Side-chain changes in a minibinder designed against a peptidase C39-like protein

The target was a peptidase C39-like domain-containing protein from Gammaproteobacteria, possibly represented by a single domain: MPLKQAGECTCWAAAAAMMLSAKYGVPYTELSAADAAGTSYVTRVNAKIPGEQCENQGLPGDEVDAFAKAIGLAVNPINNPTLARWRQMLSKGPVWAGIALQDGNTKWFAHIIVVTSMSNTDGVNPDVTYADPSDGSFHTIMFDRLETVIENVPELWDSKTKLPTQFLYWP

The starting design was a helical minibinder of 83 residues: DDDDDDEYKFYMALIAFIFIMALNALSPDYDEYREELEELFEELEEAFENGDHEEFEKVWKEFDQELAKLYREIRKEKKEKKQ

A model of the two together, with the target as the first chain:
């Protein structure tokens, strides 16, 4: 079941809830997902955003690996997975995917979606279905459209910092 | 007003789904958690029917906190059953 994010910057908690719901077969909320990761994440998901954008409420890119470990998700180290790798990850359950979007102008922002399935075609451009915390809905797009938003992530990143982990999956 | 009611209808539907998928199938070992969550749900229903959104949000936070505690215990039990 798709879960709409409760806060402006809580897409990570909604995505984690959907990942945990799939693993354990019960509906998680943002709070119960954050609790599964630890007390600091509970504080973060409940943080206010007046005047500090996502700093206190969002999940920083450099904390994604620790967060994944805390809830038992595996990290895919390659930021441009092949179609075969996508099918391999999806064979174990949904896949958390980090993407980058523009908000109506040149400003980029980070977002997280949960990819749930991919159509069974022999082609190189299957349909991909994902749950989007921004609206709490499923969306189906062509794989090359998904790759575009995945490949936007370097637009957010300072050249002096390591690119964040984009993909989490169930081992 | 109607838009506000749609938000609370979503949360009521989510809670009902939680009961169907998780809480009604719990073993008796979790009866105290289930009973507490049922009492909070009744309070949520009353707040929703009365249009008392401030009370609804207060009780929803309590429900969510109790749910997190229950799920923590379920994860602990699943680890123990693998032995």
């Amino acid at each position: 079941m798709p879960l709409k994010q409760a806060g402006e910057c809580t897409c990570w908690a909604a995505a984690a809830a959907m990942m945990l719901s799939a693993k354990y077969g019960v509906p998680y909320t943002e709070l119960s997902a954050a609790d599964a990761a630890g007390t600091s994440y509970v504080t973060r998901v409940n943080a206010k955003i007046p005047g500090e954008q996502c700093e206190n409420q969002g999940l920083p890119g450099d904390e994604v690996d620790a967060f994944a470990k805390a809830i038992g998700l595996a990290v895919n180290p390659i930021n441009n997975p092949t179609l075969a790798r996508w099918r391999q990850m999806l064979s174990k359950g949904p896949v958390w995917a980090g993407i980058a979007l523009q908000d109506g102008n040149t400003k980029w922002f980070a977002h997280i979606i949960v990819v749930t399935s991919m159509s069974n075609t022999d082609g190189v451009n299957p349909d991909v279905t994902y749950a989007d915390p921004s609206d709490g809905s499923f969306h189906t797009i062509m794989f090359d459209r998904l790759e575009t938003v995945i490949e936007n992530v370097p637009e957010l990143w300072d050249s002096k910092t390591k690119l964040p982990t984009q993909f989490l999956y169930w081992p | 007003d109607d838009d506000d009611d749609d938000e609370y209808k979503f949360y009521m539907a989510l809670i009902a789904f939680i009961f169907i998928m998780a809480l009604n199938a719990l073993s008796p070992d979790y009866d105290e958690y289930r009973e507490e969550l049922e009492e909070l749900f009744e309070e949520l229903e009353e707040a929703f029917e009365n249009g008392d959104h401030e009370e609804f949000e207060k009780v929803w936070k309590e429900f969510d906190q109790e749910l997190a505690k229950l799920y923590r215990e379920i994860r602990k039990e699943k680890k123990e059953k693998k032995q």

The site centered on a target loop running from Val26 to Thr29 and the helix after it, which carried Leu31, Ser32, Asp35 and Ala36. The binder's first helix laid nonpolar side chains against target Met1, Val26 and Pro27. Its third helix followed the loop onto the target helix, combining packing with hydrogen bonds and salt bridges. All structures and effects on binding were computed rather than measured, each verdict reflecting how a structure prediction model rated the interface. Every round changed the best binder so far, termed the parent sequence.

1. Ala22Ser and Arg75Glu together were predicted to be very harmful, and the binder could no longer be placed reliably. In the parent, Ala22 had touched target Val26, while Arg75 had formed a salt bridge with target Asp35 and rested on Ala36. Glutamate probably repelled the aspartate, although its effect could not be separated from that of the more polar serine.

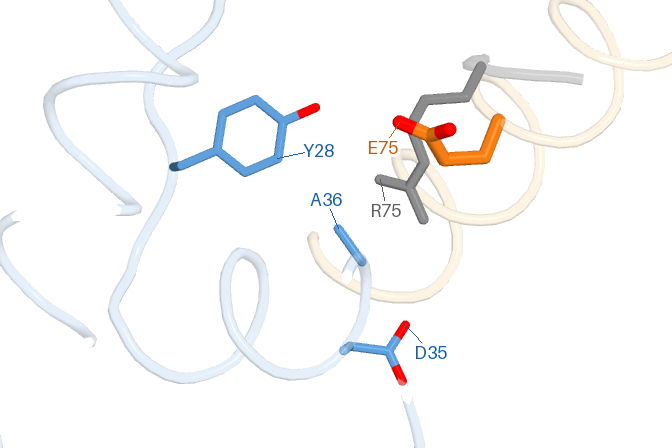
Arg75Glu near target Tyr28, Asp35 and Ala36, with the old side chain gray, the new one orange and target residues blue. Throughout, dashed lines are the polar contacts of just the one model drawn; the text follows the consensus of the predictions, so the two can differ.

2. Phe17Gln was strongly disfavored by the calculation. The phenylalanine, on the binder's first helix, had covered target Met1 and Pro27, and no dependable complex emerged without it. This particular parent apparently relied on that nonpolar packing.

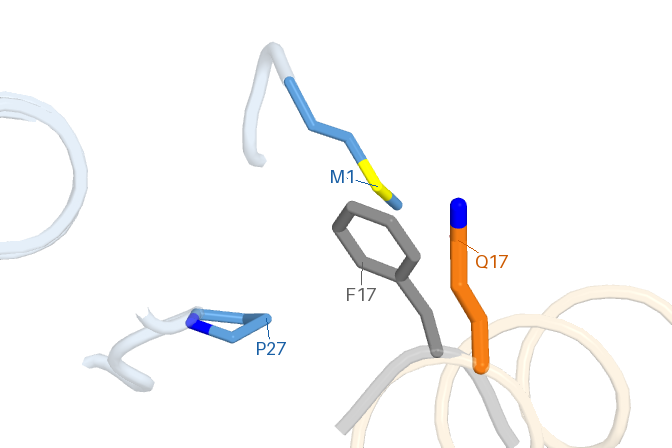
Phe17Gln, with the variant laid onto the parent's pose, beside target Met1 and Pro27.

3. With Asp64Asn, the modelled interaction became much weaker and its geometry uncertain. From the binder's third helix, Asp64 had hydrogen-bonded to target Thr29 and lain against both Thr29 and Leu31. Asparagine has almost the same shape, which suggested that the charged carboxylate, a better hydrogen-bond acceptor, mattered here.

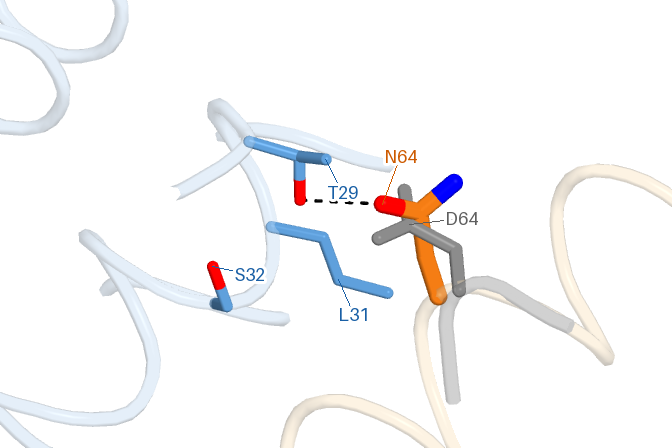
Asp64Asn with target Thr29, Leu31 and Ser32.

4. The pair Phe17Met and Tyr71Val was expected to reduce affinity greatly, and it left the binder without a settled position. Binder Tyr71 had hydrogen-bonded to the backbone of target Pro27 while leaning on Tyr28 and Ser32. Valine offered neither the hydroxyl nor the reach, but the ring over target Met1 and Pro27 was removed too, so either loss could have been responsible.

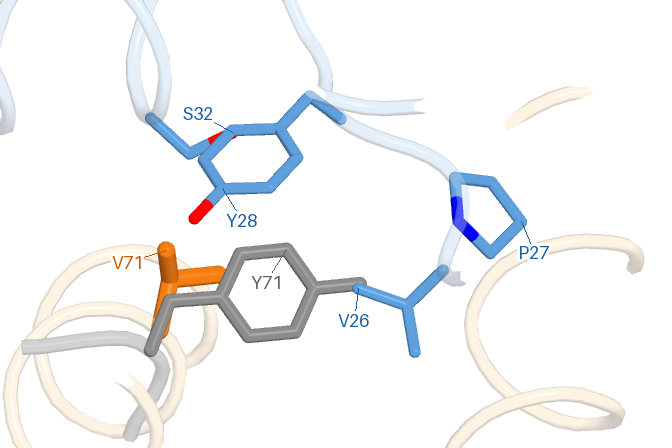
Tyr71Val, superimposed on the parent's pose, with target Val26, Pro27, Tyr28 and Ser32.

5. Ala68Pro was computed to be highly unfavorable. The small alanine had fitted against target Ser32 and Asp35, whereas the variant found no convincing placement. Proline lacks a backbone amide hydrogen and probably distorted the binder's third helix amid its contacts.

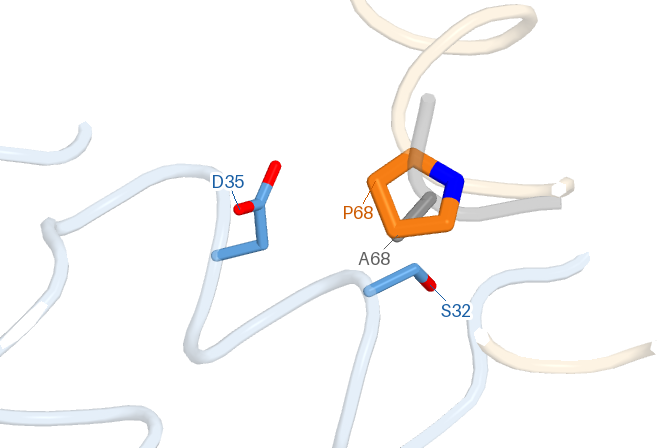
Ala68Pro opposite target Ser32 and Asp35.

6. The calculation heavily disfavored Ile18His combined with Asp64Ser, giving no trustworthy arrangement of the chains. Binder Ile18 had supplied a hydrophobic contact with target Pro27. Histidine may have been too polar there, or serine may have failed to replace the aspartate at target Thr29, in keeping with round 3.

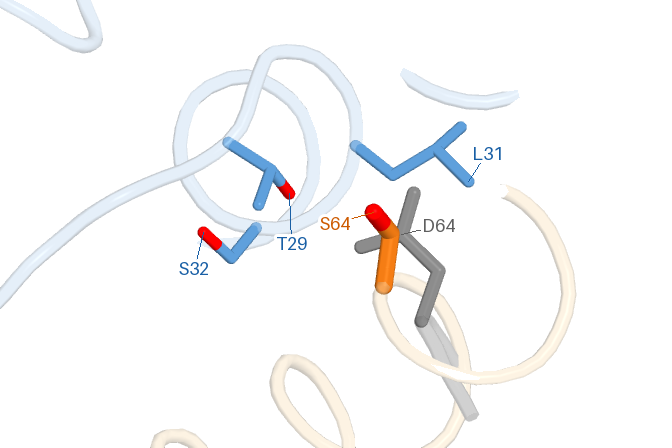
Asp64Ser beside target Thr29, Leu31 and Ser32.

7. Ile18Tyr with Trp60Ala was predicted to be severely harmful. The original residues had met target Pro27 and Thr29, respectively, and the variant's binding mode was unresolved. Crowding by the tyrosine and the gap left by the tryptophan were both plausible causes.

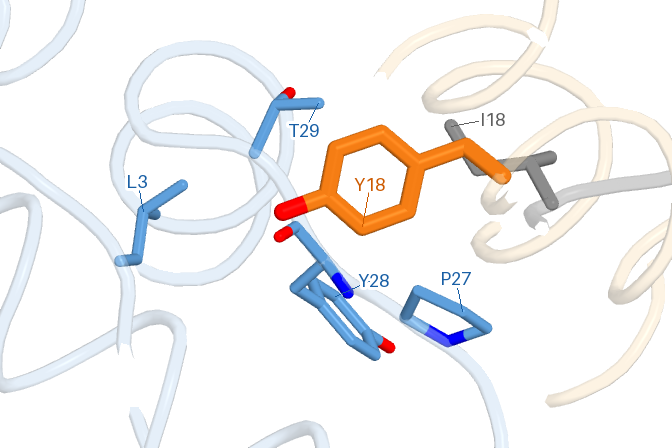
Ile18Tyr, overlaid on the parent's pose, among target Leu3, Pro27, Tyr28 and Thr29.

8. Leu14Gln made the modelled interaction much stronger and entered the parent sequence. On the binder's first helix, leucine had only grazed target Met1, Leu3 and Thr29, whereas glutamine packed against Leu3 and hydrogen-bonded to the backbone of Lys4. The binder shifted, bringing its Phe10 and Tyr11 onto target Lys4, with Tyr11 also bonding to the backbone of target Gln5. In exchange, binder Phe17, Ala22 and Trp60 left target Pro27, Val26 and Thr29, respectively. The amide seemed to anchor the target's N-terminal loop through a backbone group that leucine could not satisfy.

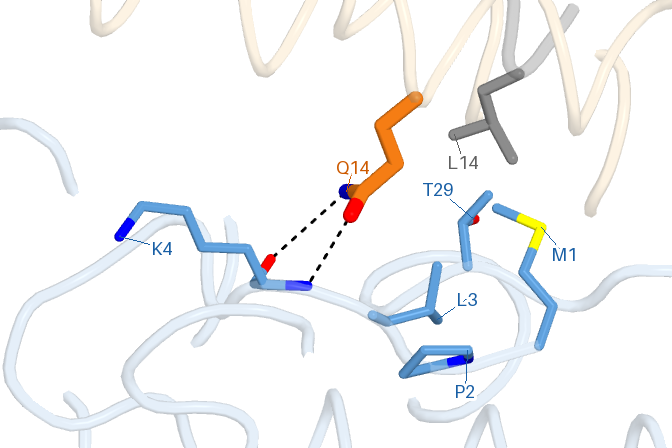
Leu14Gln with target Met1, Pro2, Leu3, Lys4 and Thr29.

9. Lys78Tyr was expected to reduce affinity. Late in the binder's third helix, lysine had scarcely reached target Tyr24, while tyrosine lay against both Lys23 and Tyr24. Binder Ile74 and Arg75 gained packing, and Asp64 gained a hydrogen bond to target Thr29. However, binder Tyr11 lost its hold on target Lys4 and Gln5, and a salt bridge from binder Glu57 to target Lys48 disappeared. In this parent, gains at one end of the interface apparently came at a greater cost to the other.

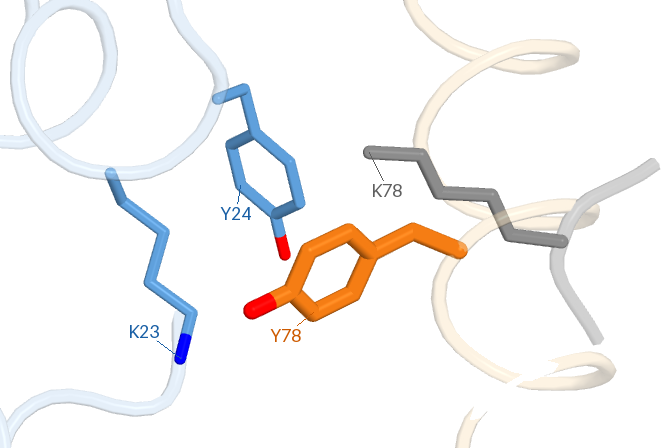
Lys78Tyr next to target Lys23 and Tyr24.

10. Ile74Val was computed to be very unfavorable. Neither side chain made a persistent contact with the target, and the only loss was the distant salt bridge between binder Glu57 and target Lys48. The contacts did not explain so large an effect.

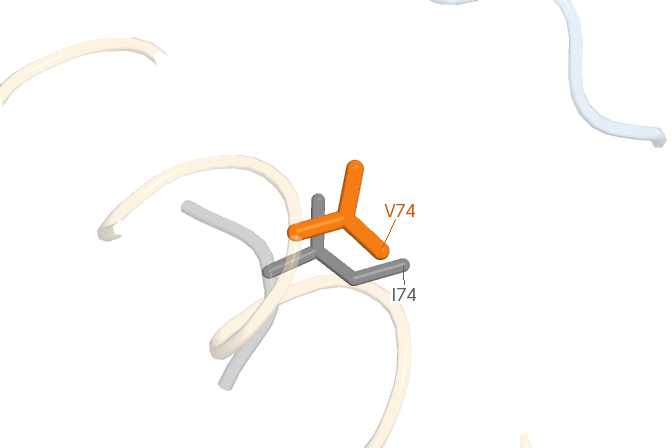
Ile74Val, with no target residue close enough to be drawn.

11. The modelled interaction weakened sharply with Phe10Ala. Alanine could not reproduce the ring's packing on target Lys4, and binder Tyr11 and Glu57 lost the same contacts as in round 9. Gains at target Thr29 and Tyr24 did not compensate, suggesting that the phenylalanine helped to hold the first helix against the target's N-terminal loop.

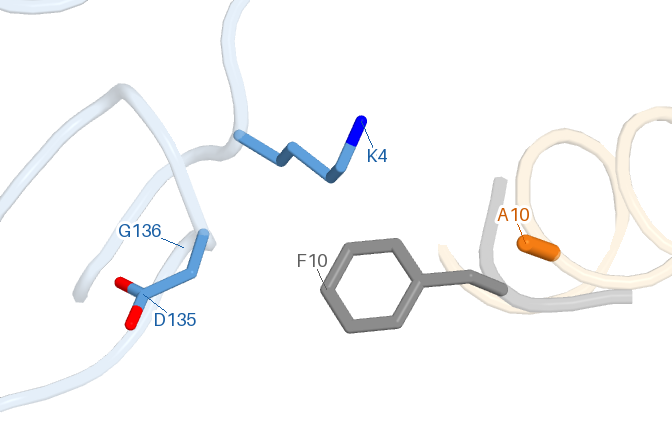
Phe10Ala near target Lys4, Asp135 and Gly136.

12. Ala68Leu and Arg75Lys were jointly predicted to be very harmful, with no reliable complex remaining. Leucine may have been too large for the space beside target Ser32 and Asp35. Lysine kept the positive charge, but perhaps could not match arginine in both pairing with target Asp35 and hydrogen-bonding to target Tyr28.

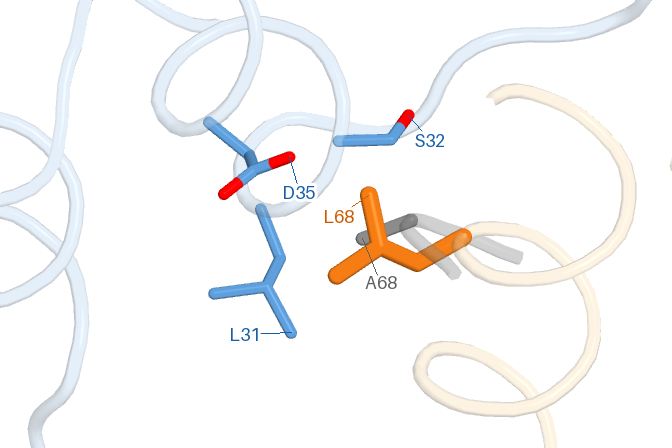
Ala68Leu facing target Leu31, Ser32 and Asp35.

13. Phe17Gln with Ile18Val was favored by the calculation, and both changes were carried forward. Like their predecessors, binder Gln17 touched target Met1, and Val18 touched target Met1, Pro27 and Thr29. Binder Asp64 recovered its hydrogen bond to target Thr29, while Glu57 lost its salt bridge. The contrast with round 2 may have reflected the accompanying valine, or the shift in round 8, which had already taken the phenylalanine off target Pro27.

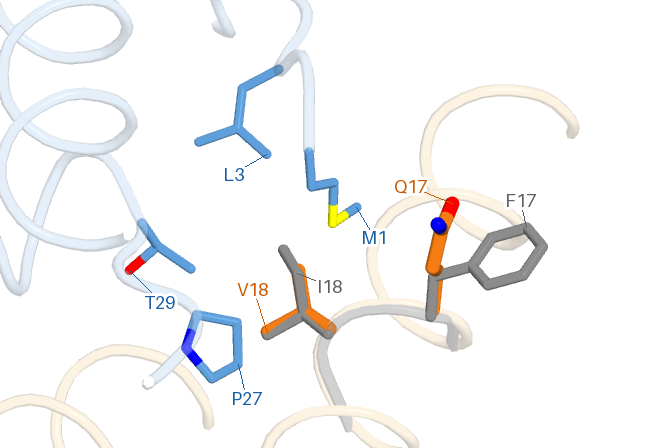
Ile18Val and Phe17Gln with target Met1, Leu3, Pro27 and Thr29.

14. Lys61Leu together with Lys78Tyr was expected to enhance affinity, and this variant became the parent sequence. Binder position 61 stayed marginal, brushing target Leu31 and now also Asn46. Tyr78 again settled on target Lys23 and Tyr24, and binder Ile74 and Arg75 reached target Val26 and Tyr24, although Gln65 left target Leu31. Unlike in round 9, binder Tyr11 kept its contacts, so both ends of the interface were engaged. Either Leu61 or the changes inherited from round 13 could have allowed this.

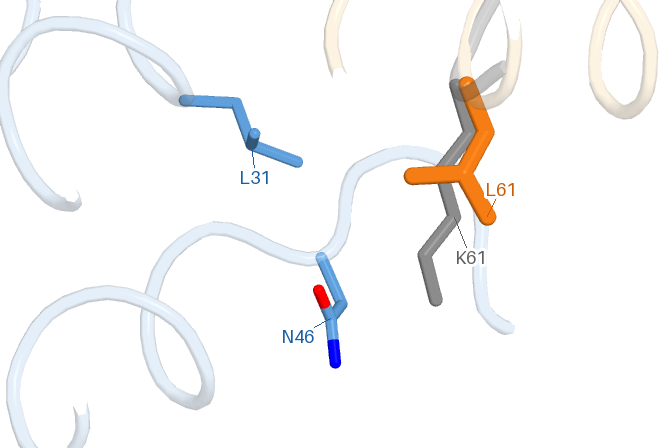
Lys61Leu near target Leu31 and Asn46.

15. Met21Gln was predicted to be harmless but offered no clear gain, so the parent was retained. Methionine had touched target Met1 and Pro27, and glutamine kept only the latter contact. A polar side chain of similar length seemed adequate at this point on the binder's first helix.

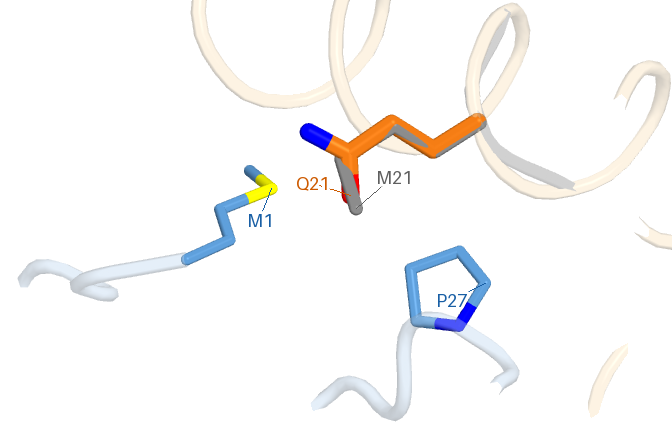
Met21Gln beside target Met1 and Pro27.

16. The combination of Glu7Asp and Ala22Ile was computed to be strongly unfavorable and left the binder's placement in doubt. Binder Glu7 had no lasting target contact, whereas Ala22 had sat against target Pro27. Crowding by the branched isoleucine was a likely cause, though aspartate, a poorer helix former, may have contributed.

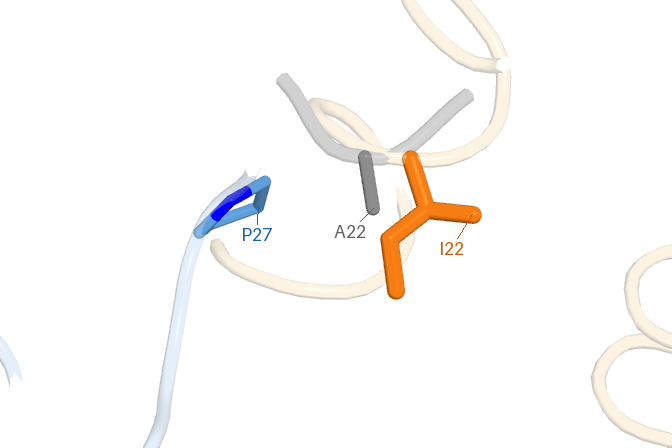
Ala22Ile opposite target Pro27.

17. Glu7Tyr and Gln17Phe made the modelled interaction far weaker, and no credible binding mode remained. The first put a large ring where there had been no stable contact, and the second restored phenylalanine beside target Met1. The tyrosine may have intruded, or phenylalanine may no longer have suited the altered interface; the contacts could not decide between them.

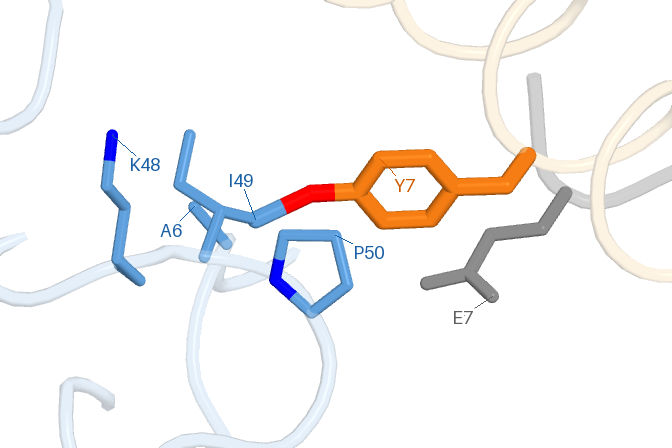
Glu7Tyr with target Ala6, Lys48, Ile49 and Pro50.

18. The calculation disfavored Met21Gln paired with Tyr71Leu. Binder Gln21 preserved packing on target Met1 and Pro27. Leu71 still met target Val26 and Tyr28, but lost Pro27, Ser32 and the backbone hydrogen bond, and binder Asp64 lost its bond to target Thr29. Because Met21Gln alone had been neutral in the same parent, removal of the tyrosine was the probable cause.

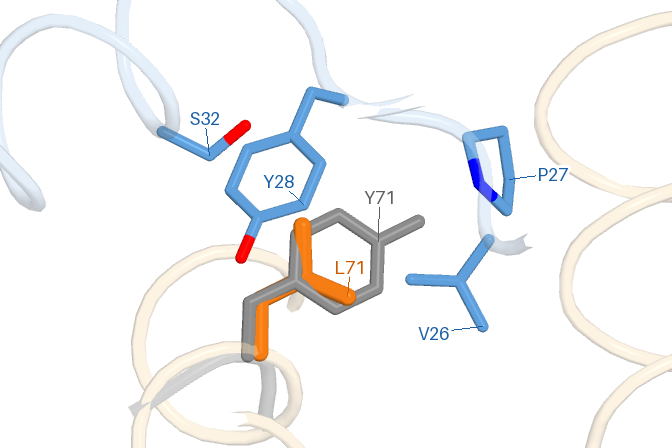
Tyr71Leu among target Val26, Pro27, Tyr28 and Ser32.

The best design overall came from round 14 and carried Leu14Gln, Phe17Gln, Ile18Val, Lys61Leu and Lys78Tyr. Its interface was predicted with confidence, and its modelled interaction was much stronger than that of the starting design.

Its sequence was: DDDDDDEYKFYMAQIAQVFIMALNALSPDYDEYREELEELFEELEEAFENGDHEEFEKVWLEFDQELAKLYREIRKEYKEKKQ

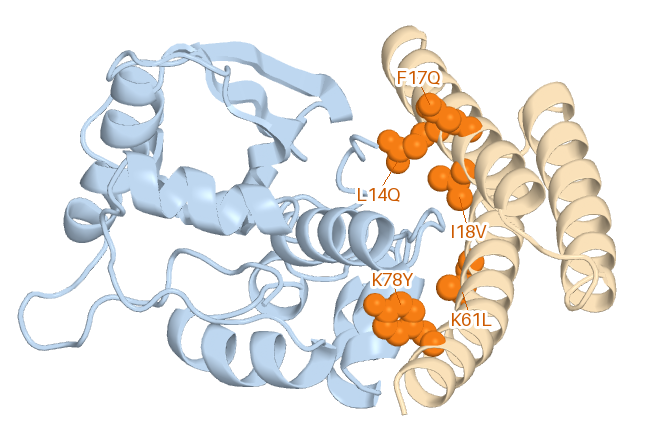
The whole final complex, with the target pale blue, the binder pale orange and side chains that differ from the start as orange spheres.

Taken together, the predictions favored a binder that engaged both the target's N-terminal loop and its stretch from Lys23 to Ala36. On the binder's first helix, this meant an aromatic residue at position 10 against target Lys4, and side chains able to hydrogen-bond to the loop backbone, as Tyr11 and Gln14 did. Compact nonpolar residues at binder positions 18 and 22 suited target Pro27, while glutamine was accepted at 17 and 21 in the later designs.

On the binder's third helix, the favored pattern was a carboxylate at 64 for target Thr29, a small alanine at 68, and a tyrosine at 71 that both packed and bonded to the backbone of target Pro27. Binder Arg72 paired with target Asp35, Arg75 bonded to target Tyr28, and Trp60 and Ile74 added packing. Tyrosine at 78 was favored only in a design that also kept its hold on the N-terminal loop. The predictions argued against proline at 68, a neutral amide at 64 and shorter side chains at 10, 71 or 74. Less certainly, since those changes came in pairs, they also argued against added bulk at 18, 22 or 68 and against replacing Trp60 or Arg75.